The binder covered a mostly helical patch on its target, an Asp23/Gls24 family protein from Actinomycetes. Two helices and a proline-containing loop offered small nonpolar side chains, bordered by arginines and acidic residues. The binder was a nanobody, with three binding loops (CDR1 to CDR3) on a supporting framework. Every structure and outcome described here was computed, and no affinity was measured.

Target sequence: MTTEELAQQVAAAVRAHPAVARLDGGAFGAVATYLPGRRLVGVRIGEGDEPVEVAVVLHADQPIPEVVRALRRDVSRICGGAAVDITVSDLAIPDEA

Starting nanobody: QVQLVESGGGLVQAGGSLRLSCGASGTTVSINGMGWYRQASGKQRELVASISIVGGTLYADSVKGRFTISRDNAKNTVYLQMNSLKPEDTAVYYCKAIRVTGDDTYDYWGQGTQVTVSS

Predicted complex (target, then binder):
Amino acid sequence: MTTEELAQQVAAAVRAHPAVARLDGGAFGAVATYLPGRRLVGVRIGEGDEPVEVAVVLHADQPIPEVVRALRRDVSRICGGAAVDITVSDLAIPDEA
Amino acid sequence: QVQLVESGGGLVQAGGSLRLSCGASGTTVSINGMGWYRQASGKQRELVASISIVGGTLYADSVKGRFTISRDNAKNTVYLQMNSLKPEDTAVYYCKAIRVTGDDTYDYWGQGTQVTVSS
Repeated sequence: MTTEELAQQVAAAVRAHPAVARLDGGAFGAVATYLPGRRLVGVRIGEGDEPVEVAVVLHADQPIPEVVRALRRDVSRICGGAAVDITVSDLAIPDEA
Repeated sequence: QVQLVESGGGLVQAGGSLRLSCGASGTTVSINGMGWYRQASGKQRELVASISIVGGTLYADSVKGRFTISRDNAKNTVYLQMNSLKPEDTAVYYCKAIRVTGDDTYDYWGQGTQVTVSS
């Protein structure tokens, strides 16, 4: 599996989590993977013993520490047990009245 | 079109148990993440439990040790086993499903099932 394919799998799994509003590029857009013709925002696969980096916006009113732990575990599982850094860049306010 | 149908709600005495089910149906639907939310009267909807595409579970603190989420991927069905129910668990329980296709993400909600826990 290529680094690009792995990043796409991680991004799909993270976006599919019910507590996640969207992926985000982190500070200065640094968390990203470059694909042919586009940029995959929010996931960066590290080299060697570097952690996998994921940046997300979470829905507000979520148990933030528990969501971060769950995401870290899911991403680590996808990446064969790699260390994972999760950054919560923002909280999305519910659009309910 | 994905449609979610919850079942298993009802009236139960405190200390009792209920099992909620939520089935997803549609043409050819690949469901990636599923979860349960609840909304008590006058409160905001809150996440109760979720199960991810890789089987990872998450629980709200208020239900840990009492509720268990599981899924049957062959049936596209998610379950919530609710034990040791308390009056505070009274709410409408909603199933949520997330489908990811390429760069797109789709959220689906069920219509809700009432759970009432009497003291």

Residues are numbered sequentially along each chain, without an antibody numbering scheme. Each trial made one or more swaps in the parent sequence, the best design up to that point, and was judged against it.

The first trial put methionine in place of Lys96, a CDR3 residue that hydrogen-bonded to the backbone of the target's Pro18. The swap was predicted to destabilize the complex severely. No reliable binding arrangement emerged, perhaps because methionine, though similarly long, has no amino group to offer a backbone carbonyl.

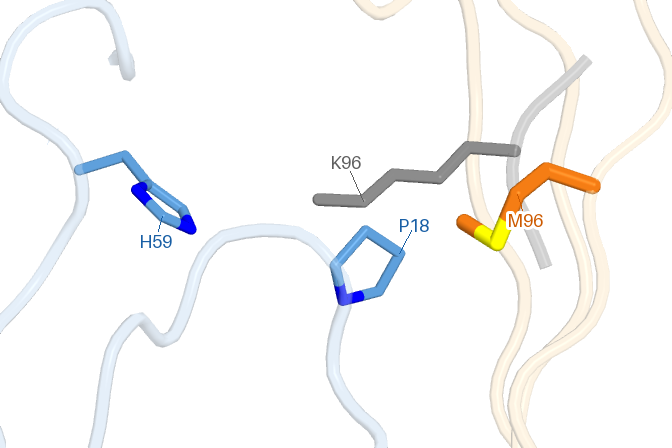
Methionine in place of Lys96 near the target's Pro18 and His59, with the old side chain gray, the new one orange and target residues blue. Dashes in these pictures mark polar contacts in a single prediction; the discussion ignores those that don't recur across predictions.

The second trial combined aspartate in place of Ser30 in CDR1 with valine in place of Ile98 and serine in place of Arg99 in CDR3. Only Ile98 had steadily touched the target, at Ala16 and Pro18. This was a better predicted binder and became the parent sequence. Val98 kept both contacts, the other two positions still had none, and the binder's Asp104 gained a backbone hydrogen bond to the target's Arg15. This trial alone could not apportion the credit.

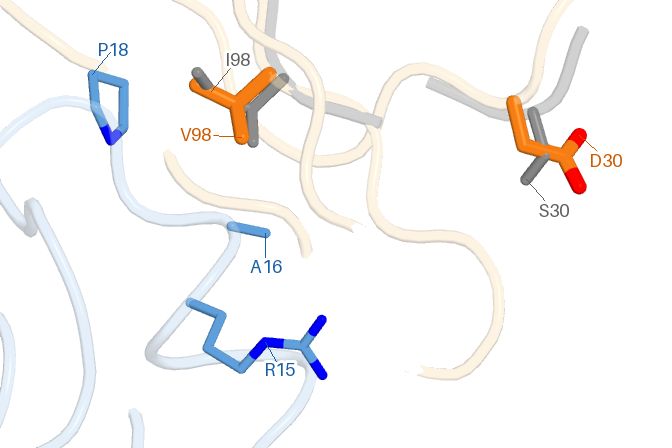
Valine in place of Ile98 and aspartate in place of Ser30, with the target's Arg15, Ala16 and Pro18.

Next came leucine in place of Val54, a CDR2 residue that rested against the target's Asp74, Arg77 and Ile78 and made a backbone hydrogen bond to Arg77. The variant was a far poorer predicted binder. Leucine retained only Ile78, and the binder's Asp104 and Thr105 lost their hydrogen bonds to the target's Arg15, although its Tyr37 gained contact with the target's Gln62. The longer side chain may have shifted the whole nanobody.

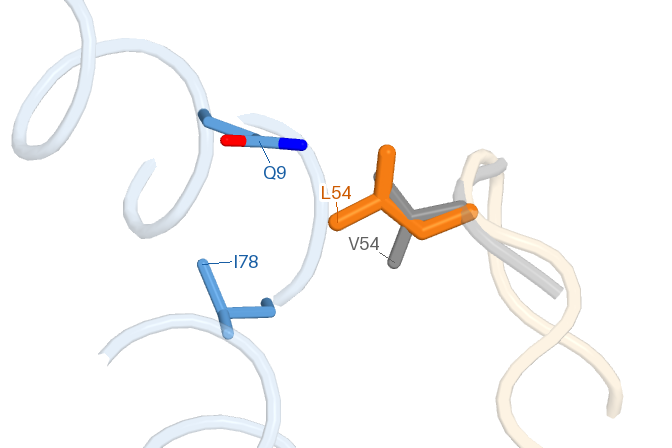
Leucine in place of Val54 with the target's Gln9 and Ile78, the old binder overlaid on the new pose.

The fourth trial restored isoleucine in place of Val98, which lay against the target's Ala16 and Pro18. A large destabilization of the complex was predicted. Isoleucine touched the same residues, but the binder's Asp104 lost its bond to the target's Arg15. Valine therefore mattered in this sequence, possibly because one carbon fewer let CDR3 settle more closely.

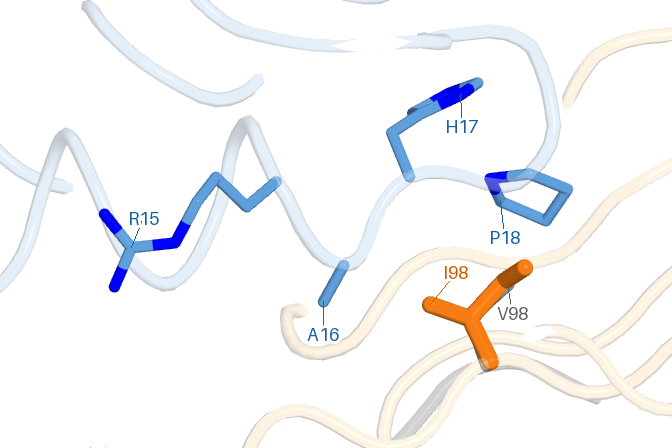
Isoleucine in place of Val98, beside the target's Arg15, Ala16, His17 and Pro18.

The fifth trial placed serine in place of Asp107, a CDR3 residue that only grazed the target's His59. It was predicted to stabilize the complex and was carried forward. Serine had no steady contact, but the binder's Lys96 gained a salt bridge to the target's Asp95, and its Trp109 met the target's Asp95 and Ala97. Removing a negative charge may have let the target's acidic tail approach.

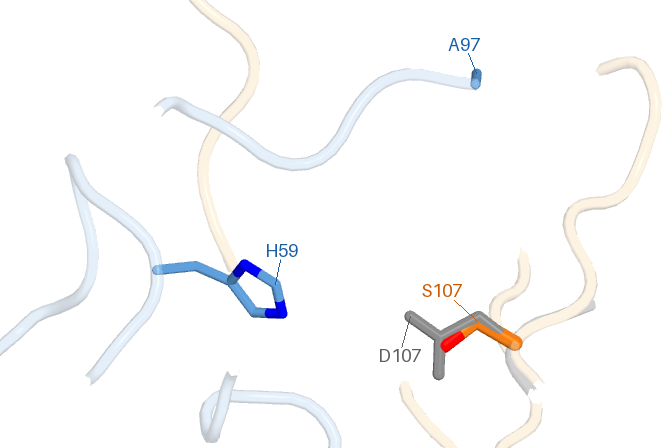
Serine in place of Asp107, with the target's His59 and Ala97.

Arginine in place of Lys96 followed, at a position that now bonded to both the Pro18 backbone and Asp95 of the target. The result was a much poorer predicted binder, for which no trustworthy pose was found. Positive charge alone was evidently insufficient. Together with the methionine result, this suggested a need for lysine's compact charged tip.

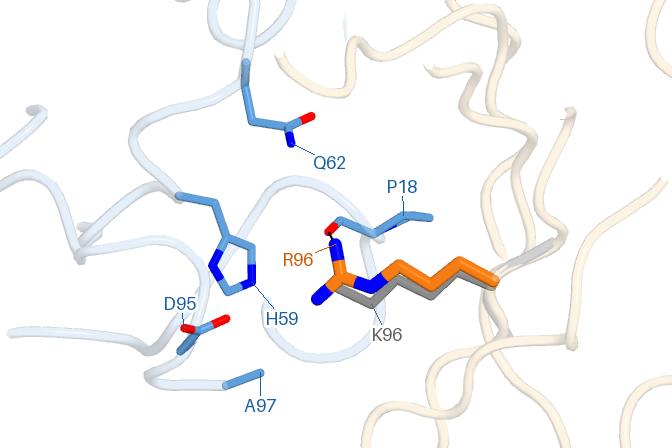
Arginine in place of Lys96, among the target's Pro18, His59, Gln62, Asp95 and Ala97.

The seventh trial set tryptophan in place of Val54, the CDR2 contact with the target's Asp74, Arg77 and Ile78. This was predicted to destabilize the complex greatly, and the nanobody's placement became uncertain. A site that poorly accommodated leucine probably had no room for an indole ring.

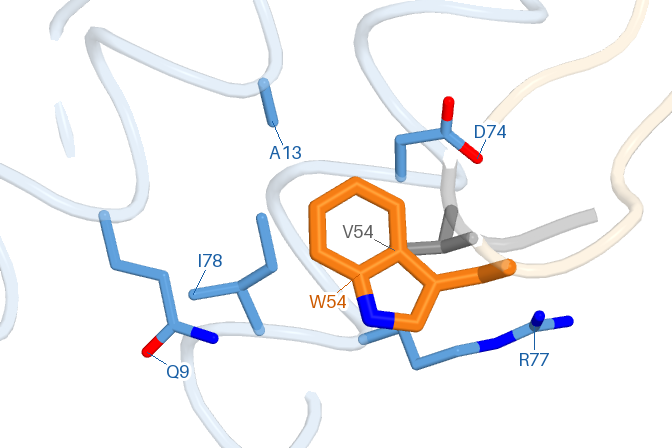
Tryptophan in place of Val54, with the target's Gln9, Ala13, Asp74, Arg77 and Ile78.

The eighth introduced tyrosine in place of Gly56, which brushed the target's Asp74 and Arg77 from CDR2. It was a far poorer predicted binder, with no dependable pose. Glycine may have been needed to let the loop lie near the helix, or to adopt backbone angles difficult for other residues.

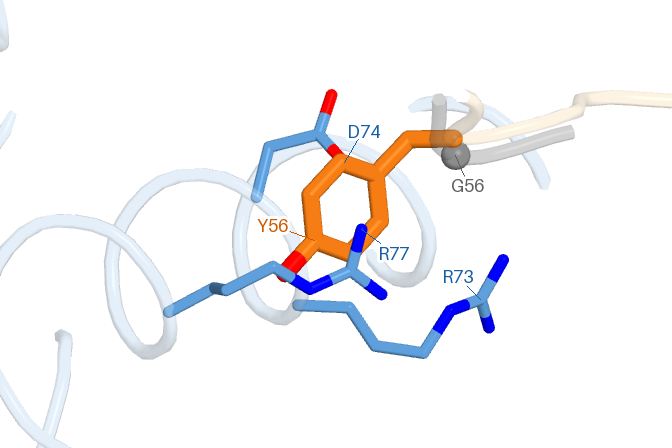
Tyrosine in place of Gly56, overlaid on the earlier pose beside the target's Arg73, Asp74 and Arg77.

The ninth trial joined isoleucine in place of Ser50, glutamine in place of Lys96 and glutamate in place of Asp103. On the target, Ser50 of CDR2 had touched Pro18, Lys96 had bonded to Pro18 and Asp95, and Asp103 of CDR3 had made a backbone hydrogen bond to Arg15 and a salt bridge to Arg38. Together the swaps were predicted to destabilize the complex. Ile50 extended its packing to the target's His17 and Ala19, and Glu103 preserved both interactions. However, Gln96 scarcely reached Pro18, and the binder's Tyr37 lost its own hydrogen bond there. Losing those bonds was a plausible cause, though no swap was isolated.

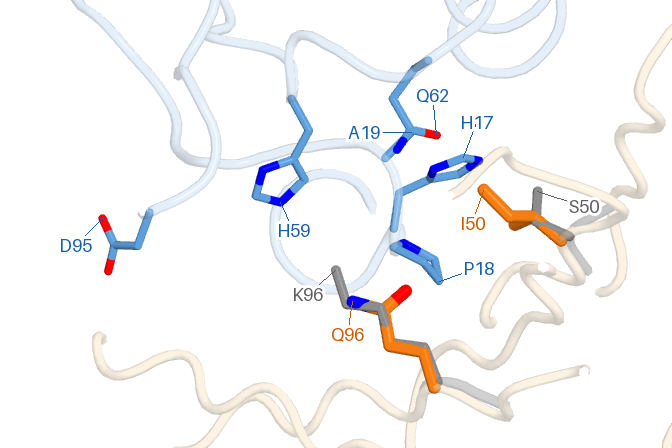
Isoleucine in place of Ser50 and glutamine in place of Lys96, with the target's His17, Pro18, Ala19 and nearby residues.

The tenth trial revisited isoleucine in place of Val98, which in the current parent sequence packed against only Ala16 of the target. The variant was a poorer predicted binder. Isoleucine added contact with Pro18, and the framework gained contacts with the target's Gln62 and Glu66, but the binder's Lys96 and Trp109 lost the target's Asp95. Valine had now been favored in two backgrounds, suggesting that fit mattered more than added contact.

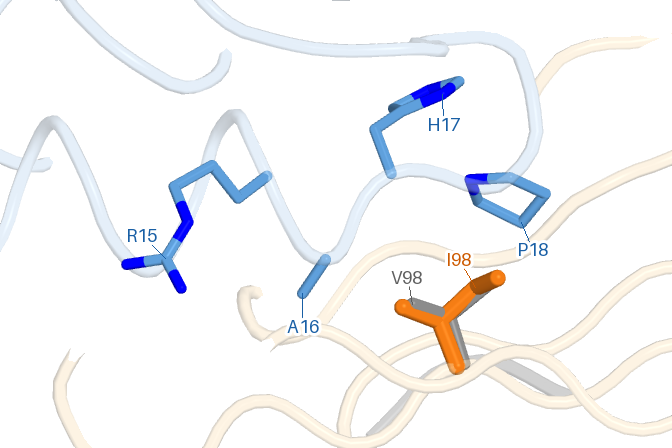
Isoleucine in place of Val98, with the target's Arg15, Ala16, His17 and Pro18.

Then came asparagine in place of Ser52, whose hydrogen bond linked CDR2 to the target's Asp74. The prediction was a sharply destabilized complex, without a credible pose. Asparagine can also donate hydrogen bonds, so its extra size or different geometry was the likelier problem.

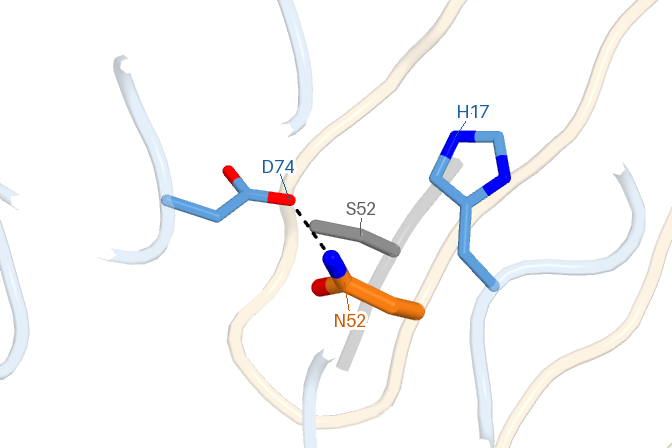
Asparagine in place of Ser52, near the target's His17 and Asp74.

The twelfth trial brought together proline in place of Ser52, alanine in place of Gly56 and lysine in place of Gly102. On the target, Ser52 had bonded to Asp74, Gly56 had skimmed Asp74 and Arg77, and Gly102 of CDR3 had bonded through its backbone to Arg15. This made a much poorer predicted binder that could not be placed reliably. Proline removed a hydrogen-bond donor, alanine added bulk and lysine brought positive charge near an arginine, and any of these could have contributed.

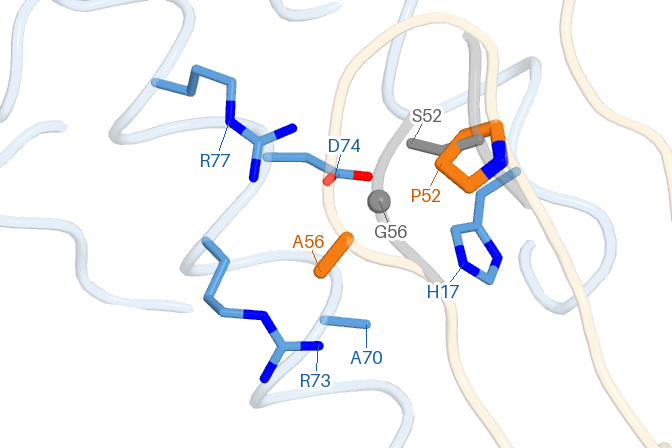
Proline in place of Ser52 and alanine in place of Gly56, overlaid on the earlier pose near the target's His17, Arg73, Asp74 and Arg77.

The thirteenth used tryptophan in place of Gly33, asparagine in place of Ser50 and glutamate in place of Val54. Gly33 of CDR1 had lightly touched the target's Ala16 and Pro18, Ser50 had rested on Pro18, and Val54 had met Asp74, Arg77 and Ile78. The set was predicted to destabilize the complex heavily and left no convincing pose. Crowding near Pro18 and repulsion from Asp74 were both possible, but could not be separated.

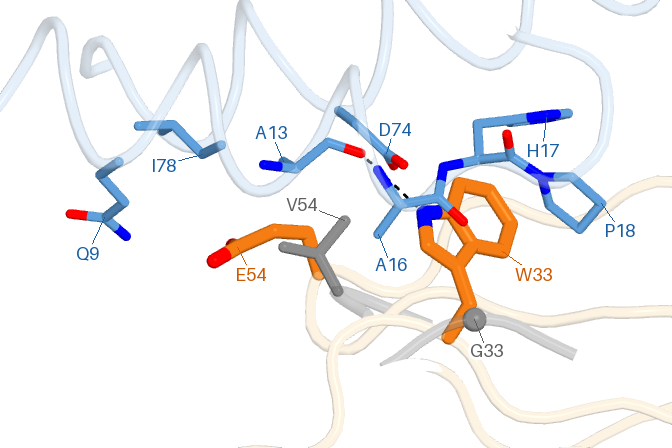
Glutamate in place of Val54 and tryptophan in place of Gly33, with target residues including Ala16, Pro18, Asp74 and Ile78.

The fourteenth trial put asparagine in place of Thr57, a CDR2 residue whose backbone hydrogen-bonded to the target's Arg73. A poorer predicted binder resulted. That bond survived, while the binder's Lys96 and Trp109 lost their hold on the target's tail. The local contacts did not explain this distant effect.

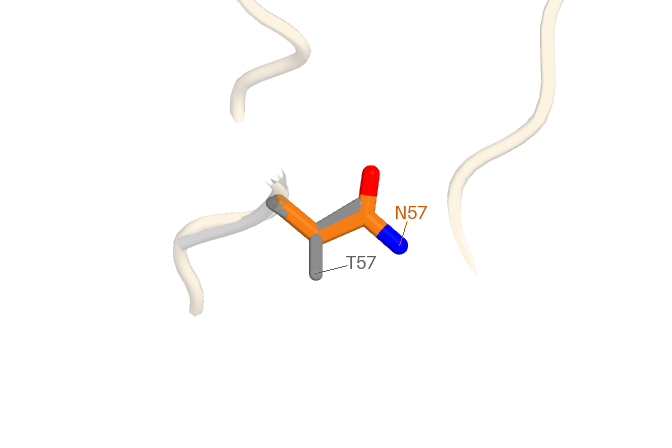
Asparagine in place of Thr57, with no target residue close enough to draw.

The fifteenth combined arginine in place of Ser52, leucine in place of Gly55 and serine in place of Asp103. On the target, Ser52 had bonded to Asp74, Gly55 of CDR2 had just reached Arg77, and Asp103 had engaged Arg15 and Arg38. These swaps were predicted to destabilize the complex severely, and no pose was dependable. Added bulk in CDR2 was a reasonable suspect, given the earlier single swaps in that loop, but remained unproven.

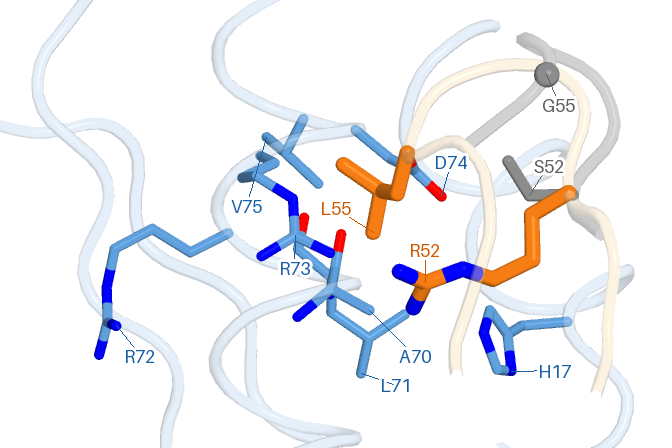
Arginine in place of Ser52 and leucine in place of Gly55, overlaid on the earlier pose near the target's His17 and Ala70 through Val75.

Arginine in place of Ile31 came next, at a CDR1 position with no steady target contact. It gave a better predicted binder, which became the parent sequence. Arginine made no steady contact either. Meanwhile, the binder's Asn32 lost its packing on the target's Ala16, Val54 its packing on Arg77, and Lys96 its salt bridge to Asp95. The contacts left the gain unexplained, but suggested that the salt bridge to the tail was dispensable.

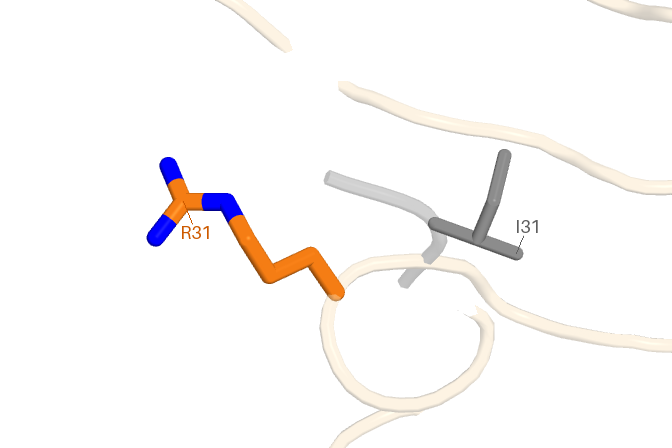
Arginine in place of Ile31, with no target residue near enough to show.

The seventeenth trial placed arginine in place of Gly56, which lay in glancing contact with the target's Asp74 and Arg77. The complex was predicted to be strongly destabilized, and no reliable pose emerged. Since uncharged tyrosine had fared similarly, limited room or backbone strain was a simpler explanation than charge.

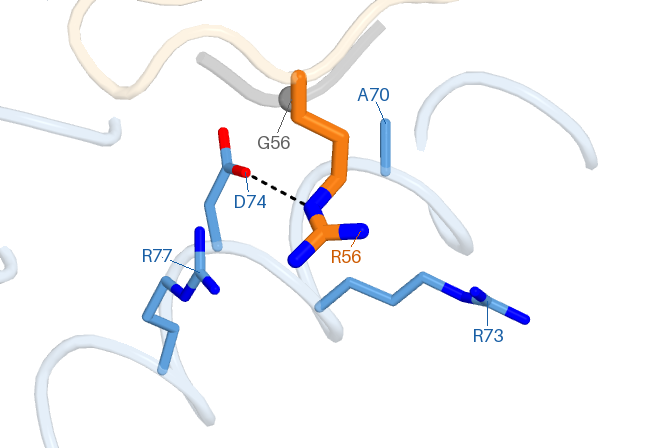
Arginine in place of Gly56, beside the target's Ala70, Arg73, Asp74 and Arg77.

The eighteenth tested glycine in place of Asp103, which had a backbone hydrogen bond to the target's Arg15 and a salt bridge to its Arg38. Predicted binding was essentially unchanged, and the parent sequence was retained. Glycine kept the backbone bond, while the salt bridge and the binder's neighboring Gly102 bond to Arg15 disappeared. The salt bridge apparently added little, as is common when charges are exposed to water.

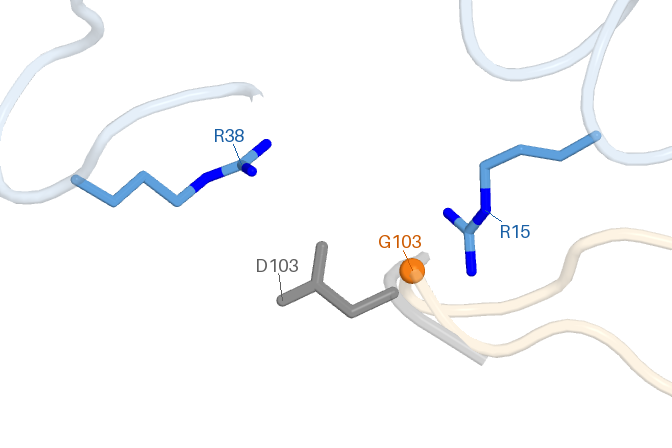
Glycine in place of Asp103, with the target's Arg15 and Arg38.

The best design overall came from the sixteenth trial and carried Asp30, Arg31, Val98, Ser99 and Ser107. It was a far better predicted binder than the starting nanobody, with a confidently modelled interface.

Final nanobody: QVQLVESGGGLVQAGGSLRLSCGASGTTVDRNGMGWYRQASGKQRELVASISIVGGTLYADSVKGRFTISRDNAKNTVYLQMNSLKPEDTAVYYCKAVSVTGDDTYSYWGQGTQVTVSS

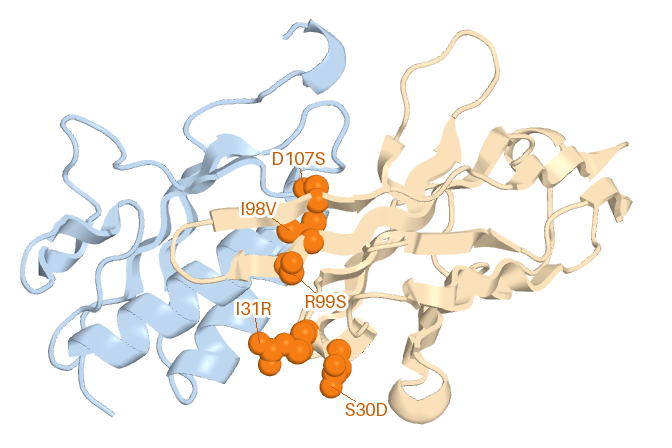
The final complex, with the target pale blue, the binder pale orange and side chains that differ from the start shown as orange spheres.

The predictions favored a close fit around the target's Ala16 and Pro18. The binder supplied compact nonpolar packing from Val98 and Val100, a small Ser50 against Pro18, and hydrogen bonds from Tyr37 and Lys96 to the Pro18 backbone. Lysine was preferred to methionine or arginine at position 96, and valine to isoleucine at 98. CDR3 also held the target's Arg15, largely through backbone bonds, whereas the salt bridge to its Arg38 appeared optional.

Along the target's other helix, the predictions favored small CDR2 residues: Ser52 bonding to Asp74, Val54 against Asp74 and Ile78, and glycine at position 56. Threonine was preferred to asparagine at 57, and the binder's Leu58, never varied, covered the target's Glu66, Val67 and Ala70. The main things to avoid were larger side chains at binder positions 52, 54, 56 and 98 and the loss of Lys96. Predicted gains came instead with a smaller side chain at 98 and with polar swaps at positions that made little direct contact.